Engineer: The target is the ribosomal subunit interface protein from Candidatus Kaiserbacteria.

Target sequence: MSLPMINFKITNTEISDQLKDIAENKLSTLEKFIGDAPAICDLEFERITNHHQSGEIHRAEVNLEINGKLYRAEATADSFEKAIDDVRAELYNELQSQQGKKETLMKRGARKVKEMMRFGR

Starting minibinder: MSLIEKKLKEIDEALEIIEEALKKVKNKKHARRIRRYFKTVKFLKKRVENMIKDGDDEDEILDTAQKALNQYRQFKRKFLKQ

Structure prediction before any mutation:
């Protein structure tokens, strides 16, 4: 596996080594978007004890930073395995979408609008 | 010596070791993987230095430095057998 080491943060629960291995295997599908760029992967597992949310109390959150750009996803499910798979799928779709946008922008060559800088007005 | 300074020294030592491994590696696939470790640790060191300059919270600085050292630990496990 060549995904950068996942930094685990565990909140209000205990996580087995087996689950950590499963998470690493699931997230390894994102490696193709990283290449040899600097990358930092933070994964939080949290058990939510909220009296209105029985059944789906297992939250996973990934913060994946590739070459300084942050991609974040979170999901809550009836197991941590399900939650991390949902997060993986969301990140995969987002990363794949960004790859397509880059290619389109380069083909046009004229795009120069930066929405972030105009947000404060 | 402060704890942040100790971790920065450890990061510098890690960078030296990774760089030496990169110079010696012959397998091109391994070389690309080792280079990513080097780039990532270096990137995190720069972030730590910027956080210190910006006066960020000490615990956040230490967490960032520890992420660099965790990368080095994984590198050692994969490429420097024991």
């Amino acid at each position: 596996m060549s995904l950068p080491m996942i930094n685990f943060k565990i909140t209000n629960t205990e996580i087995s080594d087996q689950l950590k291995d499963i998470a690493e295997n699931k997230l390894s599908t994102l490696e193709k978007f990283i290449g040899d760029a600097p990358a930092i992967c933070d994964l939080e597992f949290e058990r939510i004890t909220n009296h209105h949310q029985s059944g789906e109390i297992h939250r996973a959150e990934v913060n994946l930073e590739i070459n300084g750009k942050l991609y974040r996803a979170e999901a809550t499910a009836d197991s941590f395995e399900k939650a991390i798979d949902d997060v993986r799928a969301e990140l995969y779709n987002e990363l794949q979408s960004q790859q397509g946008k880059k290619e389109t922008l380069m083909k046009r060559g004229a795009r120069k609008v930066k929405e972030m800088m105009r947000f404060g007005r | 010596m402060s704890l942040i300074e100790k971790k920065l020294k450890e990061i510098d030592e890690a960078l030296e070791i990774i760089e030496e491994a990169l110079k010696k590696v012959k397998n091109k696939k391994h070389a690309r993987r080792i280079r990513r470790y080097f780039k990532t640790v270096k990137f995190l060191k720069k972030r730590v230095e910027n956080m210190i300059k910006d006066g960020d919270d000490e615990d956040e600085i230490l967490d960032t430095a520890q992420k660099a050292l965790n990368q080095y630990r994984q590198f050692k496990r994969k490429f420097l057998k024991q």

Every structure and binding outcome discussed here is computed rather than measured.

What does Ile52→Val do in the binder's second helix?

Analyst: Predicted binding is essentially unchanged. Neither side chain keeps contact with the target, so the starting design remains the current lead.

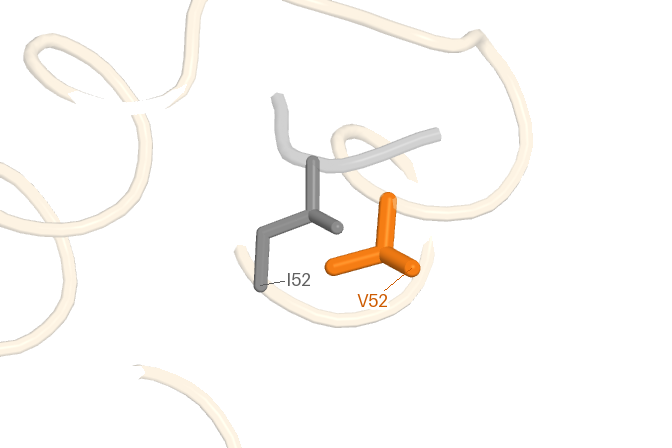
Ile52→Val, with the old side chain gray and the new one orange; target residues, blue in these close-ups, are too distant to appear. These views use one predicted model apiece and draw its polar contacts as dashes; the text counts only contacts that most of the models share.

Engineer: And Arg35→Lys in the same helix?

Analyst: The predicted effect is neutral, and the substitution is not kept. Arginine only grazes the target's loop residue Asp36, while lysine rests against it and forms a salt bridge. Both are positively charged, which may make them interchangeable here.

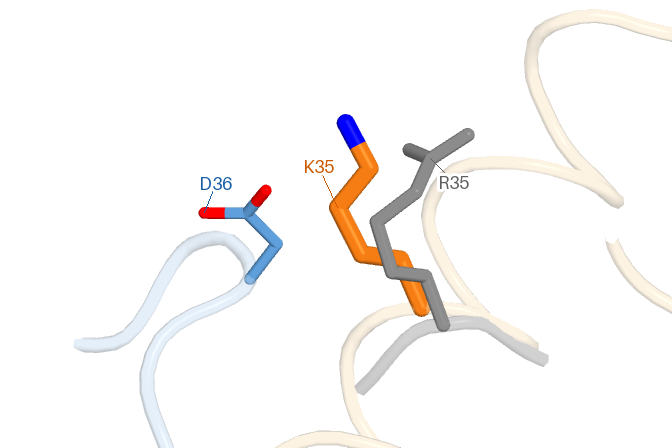
Arg35→Lys beside target Asp36.

Engineer: What about Arg33→Thr with Leu44→Phe, also in helix 2?

Analyst: The pair is predicted to weaken binding and is dropped. Arg33 lies against target Ser2 and Leu44 against target Ile40, but the variant cannot be placed reliably. Lost reach or added bulk could be responsible.

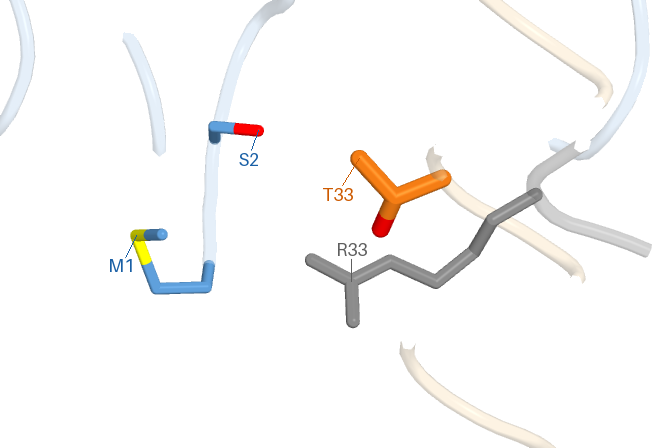
Arg33→Thr near target Met1 and Ser2.

Engineer: How does Thr40→Gln fare, midway along that helix?

Analyst: Predicted binding is weaker, so threonine stays. It touches target Pro38 and hydrogen-bonds to the backbone of target Ala39, in a strand. The variant's placement is uncertain, but glutamine may be too long for such a close approach.

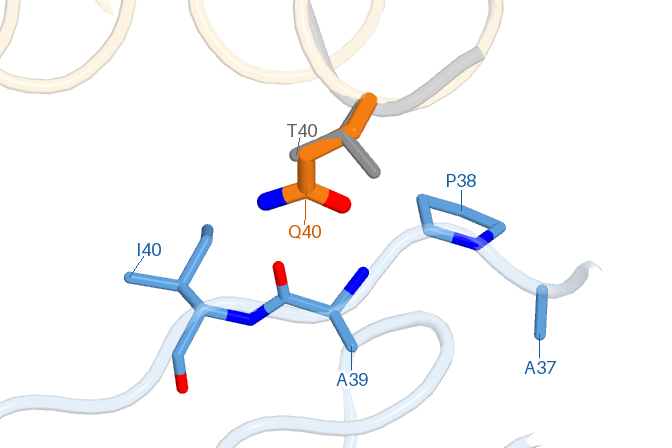
Thr40→Gln laid onto the earlier pose, with target Ala37, Pro38, Ala39 and Ile40.

Engineer: What happens with Lys78→Val in helix 3?

Analyst: It is predicted to strengthen binding, and this variant becomes the current lead. Lysine hydrogen-bonds to the backbone of target Met1, whereas valine has no lasting contact. That bond appears dispensable, but the contacts don't explain the gain.

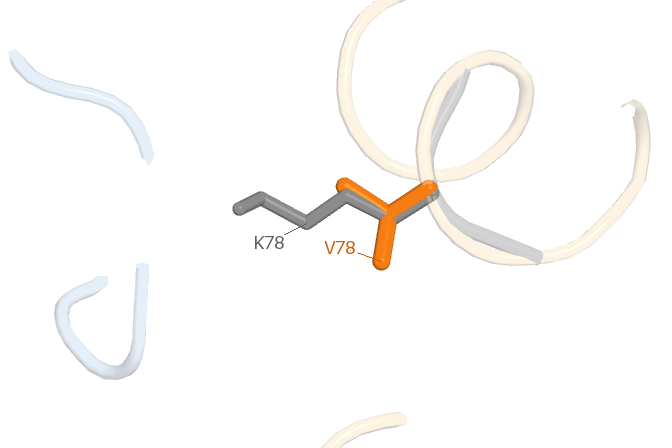
Lys78→Val, with the old binder laid onto the new pose and no target residue close enough to draw.

Engineer: Back in helix 2, what about Lys39→Leu?

Analyst: The predicted effect is negative, and leucine is not kept. Lysine forms a salt bridge with target Asp36 and leans on Pro38, while the variant has no dependable binding arrangement. Leucine cannot pair with a carboxylate, which probably accounts for the loss.

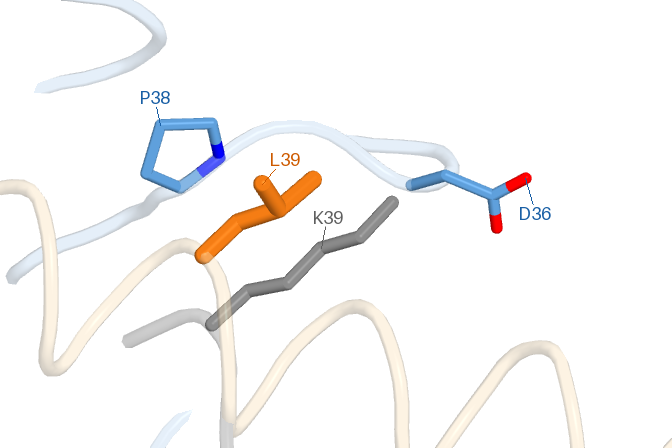
Lys39→Leu beside target Asp36 and Pro38.

Engineer: And Lys39→Arg?

Analyst: Predicted binding is stronger, making this the current lead. Arginine preserves the salt bridge and the Pro38 contact, and it also presses against target Asp36 and hydrogen-bonds to its backbone. Its broad guanidinium group has several hydrogen-bond donors, which likely lets it hold side chain and backbone together.

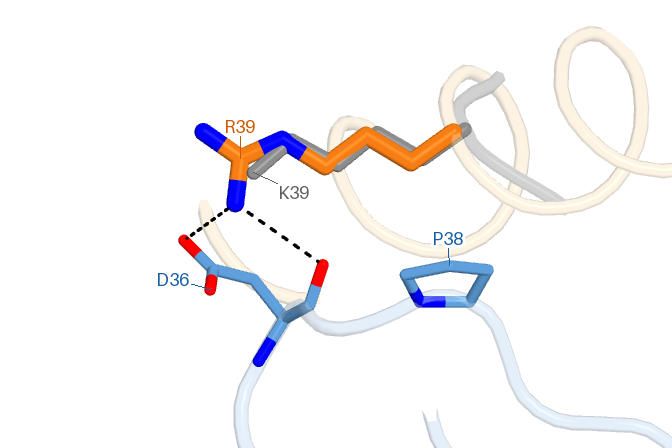
Lys39→Arg beside target Asp36 and Pro38.

Engineer: What do Arg36→Phe and Tyr37→Phe do in that helix?

Analyst: Together they are predicted to weaken binding greatly, so both are discarded. Binder Arg36 forms a salt bridge with target Glu31, hydrogen-bonds to the Gly35 backbone and touches Met5, Ile34 and Asp36. Binder Tyr37 only brushes Met5. No reliable complex emerges for the variant. Losing arginine's polar network is the likelier cause, though this round doesn't isolate it.

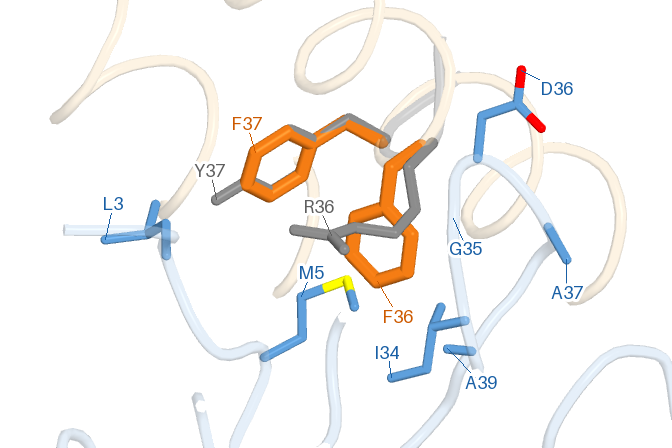
Arg36→Phe and Tyr37→Phe laid onto the earlier pose, with target residues including Met5, Ile34, Gly35 and Asp36.

Engineer: How about Arg39→Lys with Lys81→Gly, near the end of helix 3?

Analyst: Predicted binding weakens, and the current lead stands. Lys39 retains the salt bridge to target Asp36 but loses the backbone bond and close packing there. Position 81 stays off the target either way. Glycine might loosen the helix, but the earlier comparison at position 39 suggests that giving up arginine is explanation enough.

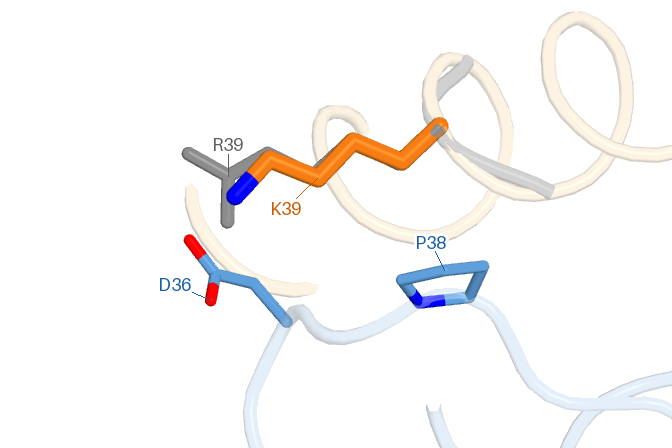
Arg39→Lys beside target Asp36 and Pro38.

Engineer: What comes of Arg32→Met in helix 2 with Gln71→Thr in helix 3?

Analyst: The predicted effect is positive, and both enter the current lead. Methionine covers target Gly35 and Asp36 as arginine does, so charge seems unnecessary at position 32. Threonine largely withdraws from target Met5, while binder Gln74 gains a hydrogen bond to the Met5 backbone and binder Lys67 settles against target Asn7. A smaller residue may let helix 3 sit better, but neither substitution can be credited alone.

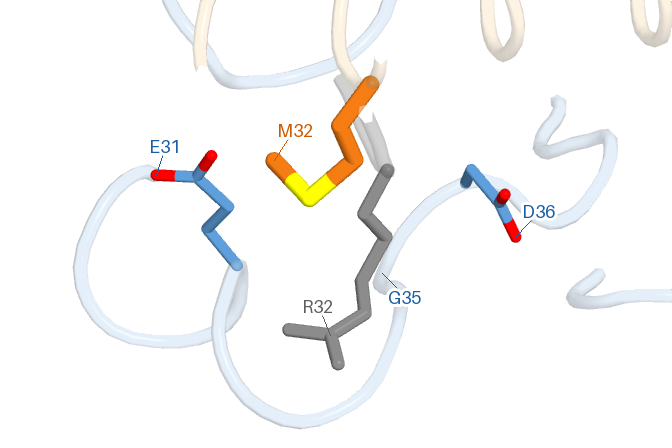
Arg32→Met near target Glu31, Gly35 and Asp36.

Engineer: And Arg47→Tyr, further along helix 2?

Analyst: Predicted binding is much weaker, so arginine stays. Its salt bridge to Glu65, on a target strand, gives way to tyrosine resting on target Met117. Binder Arg33 gains a salt bridge to target Glu31, but that apparently cannot compensate. The Glu65 pairing looks like an important anchor.

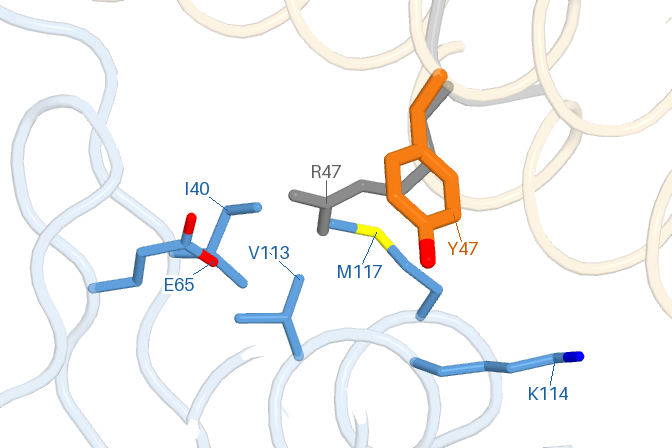
Arg47→Tyr with target Ile40, Glu65, Val113, Lys114 and Met117.

Engineer: What about Tyr37→Met in helix 2 with Glu60→Asp in helix 3?

Analyst: This combination is predicted to strengthen binding and becomes the current lead. Position 37 has no persistent contact before or after, while Asp60 makes a salt bridge to target Arg121 that glutamate lacks. Binder Arg33 also pairs with target Glu31, and binder Asn70 and Gln74 hydrogen-bond to target Asn7 and the Leu3 backbone, respectively. The gain may be spread over these contacts, and either substitution could be behind it.

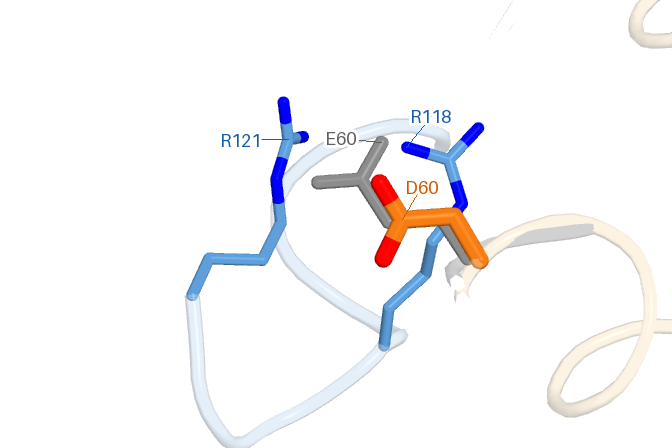
Glu60→Asp near target Arg118 and Arg121.

Engineer: How do Arg77→Glu and Phe79→Met fare in helix 3?

Analyst: They leave predicted binding about the same and are not adopted. Arg77's faint contact with target Met5 disappears, and position 79 engages the target in neither form. Binder Arg35 also stops packing against target Asp36, at no evident cost.

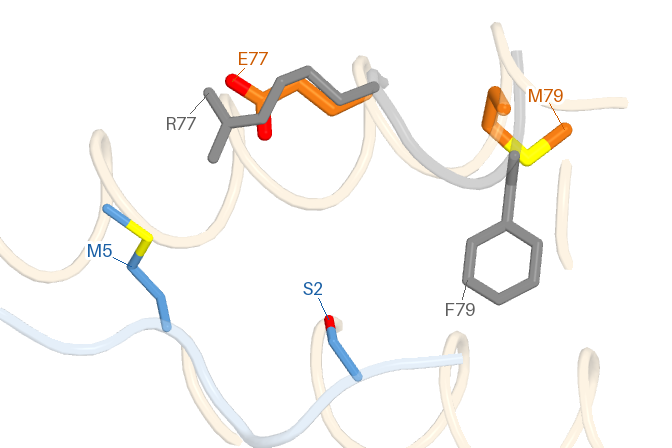
Arg77→Glu and Phe79→Met, with target Ser2 and Met5.

Engineer: What does Arg35→Ala do?

Analyst: The predicted effect is strongly negative, so it is set aside. In the current lead, Arg35 lies against target Asp36 and forms a salt bridge with it, whereas alanine hardly reaches it. Binder Arg33 also loses its bridge to target Glu31, and binder Arg39 its packing on Asp36. Since lysine is tolerated earlier, a long, positive side chain seems to be what matters.

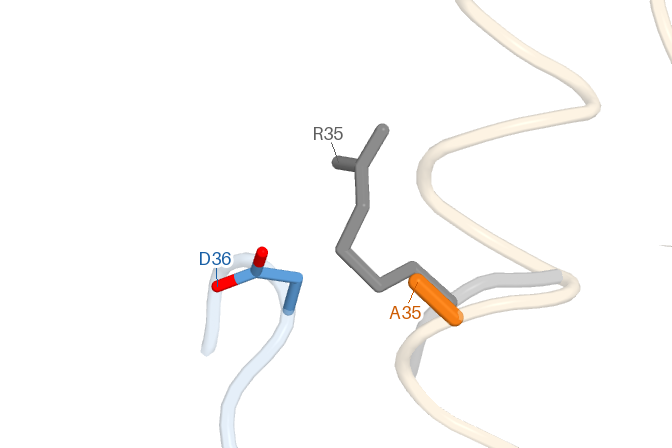
Arg35→Ala beside target Asp36.

Engineer: And Lys76→Arg in helix 3?

Analyst: Predicted binding holds level, and lysine stays. Neither residue engages the target. Binder Gln74 loses its hydrogen bonds to the backbone of target Leu3 and Met5, which suggests those bonds are not essential.

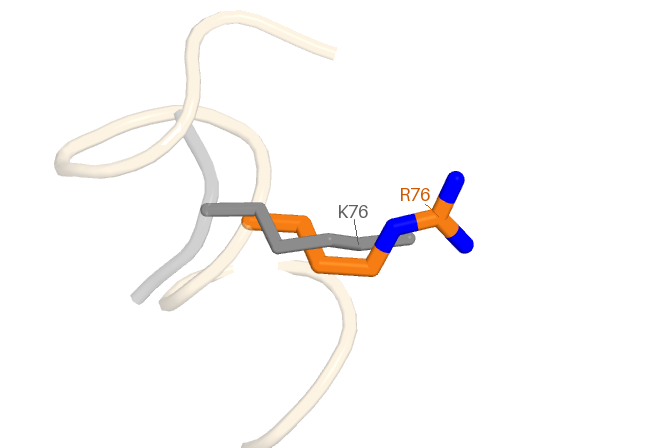
Lys76→Arg, with no target residue near enough to draw.

Engineer: What about Asp12→Ser in helix 1 with Asp60→Glu?

Analyst: There is no clear predicted effect, so the current lead is retained. Position 12 stays out of contact, and Glu60 gives up the salt bridge to target Arg121. Binder Arg36 gains contact with target Leu3, while binder Arg33 leaves Ser2 and Gln74 loses its Leu3 bond. This casts doubt on the Arg121 bridge as the source of the earlier gain.

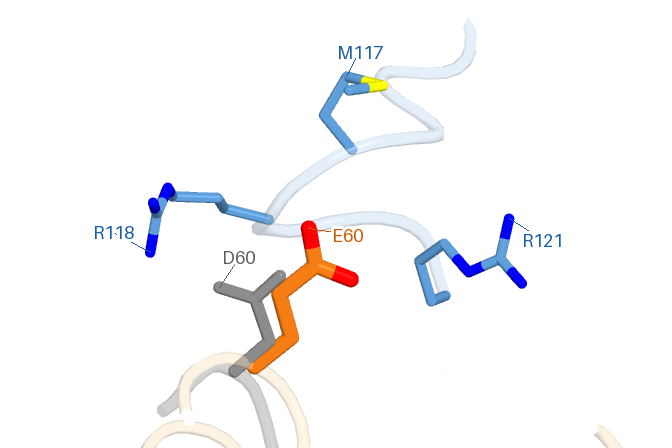
Asp60→Glu near target Met117, Arg118 and Arg121.

Engineer: How does Phe43→Leu in helix 2 fare with Gln74→Glu?

Analyst: The pair is predicted to weaken binding and is not kept. Phenylalanine spans target Pro38 and Ile40, but leucine reaches only Pro38. Glu74 loses all of glutamine's contacts with target Leu3 and Met5, plausibly because a carboxylate cannot donate hydrogen bonds to backbone carbonyls. Binder Arg36 gains contact with target Ile34, but Arg33, Arg39 and Asn70 each lose an interaction. Either substitution could be responsible.

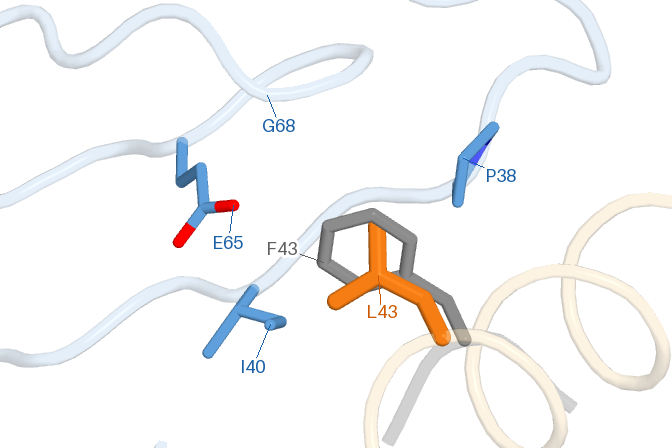
Phe43→Leu with target Pro38, Ile40, Glu65 and Gly68.

Engineer: Which design is best overall?

Analyst: The one carrying Arg32→Met, Tyr37→Met, Lys39→Arg, Glu60→Asp, Gln71→Thr and Lys78→Val. Its predicted binding is much stronger than the starting design's, and its interface is modelled with confidence.

Final sequence: MSLIEKKLKEIDEALEIIEEALKKVKNKKHAMRIRRMFRTVKFLKKRVENMIKDGDDEDDILDTAQKALNTYRQFKRVFLKQ

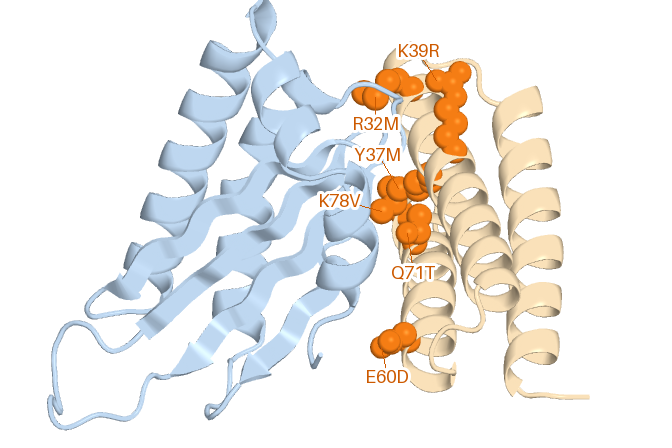
The final complex, with the target pale blue, the binder pale orange and side chains that differ from the start as orange spheres.

Engineer: So what does this target want from a binder?

Analyst: The predictions favor a positively charged helix 2 facing the target's acidic residues. For target Asp36, that means arginine at binder position 39 and arginine or lysine at 35. Binder Arg47 pairs with target Glu65 and, on less direct evidence, binder Arg36 anchors at Glu31.

Between these charges, the models favor compact Thr40 against the target backbone and, more tentatively, hydrophobic Phe43 and Leu44 over the target's Pro38 and Ile40 patch. Helix 3 adds polar support, with Lys67 pairing with target Asp42, Asn70 bonding to Asn7 and Gln74 meeting Leu3 and Met5. The bridge from binder Asp60 to target Arg121 appears optional.

The predictions argue against uncharged replacements at 35, 39 and 47, and probably 36, and against a longer side chain at 40.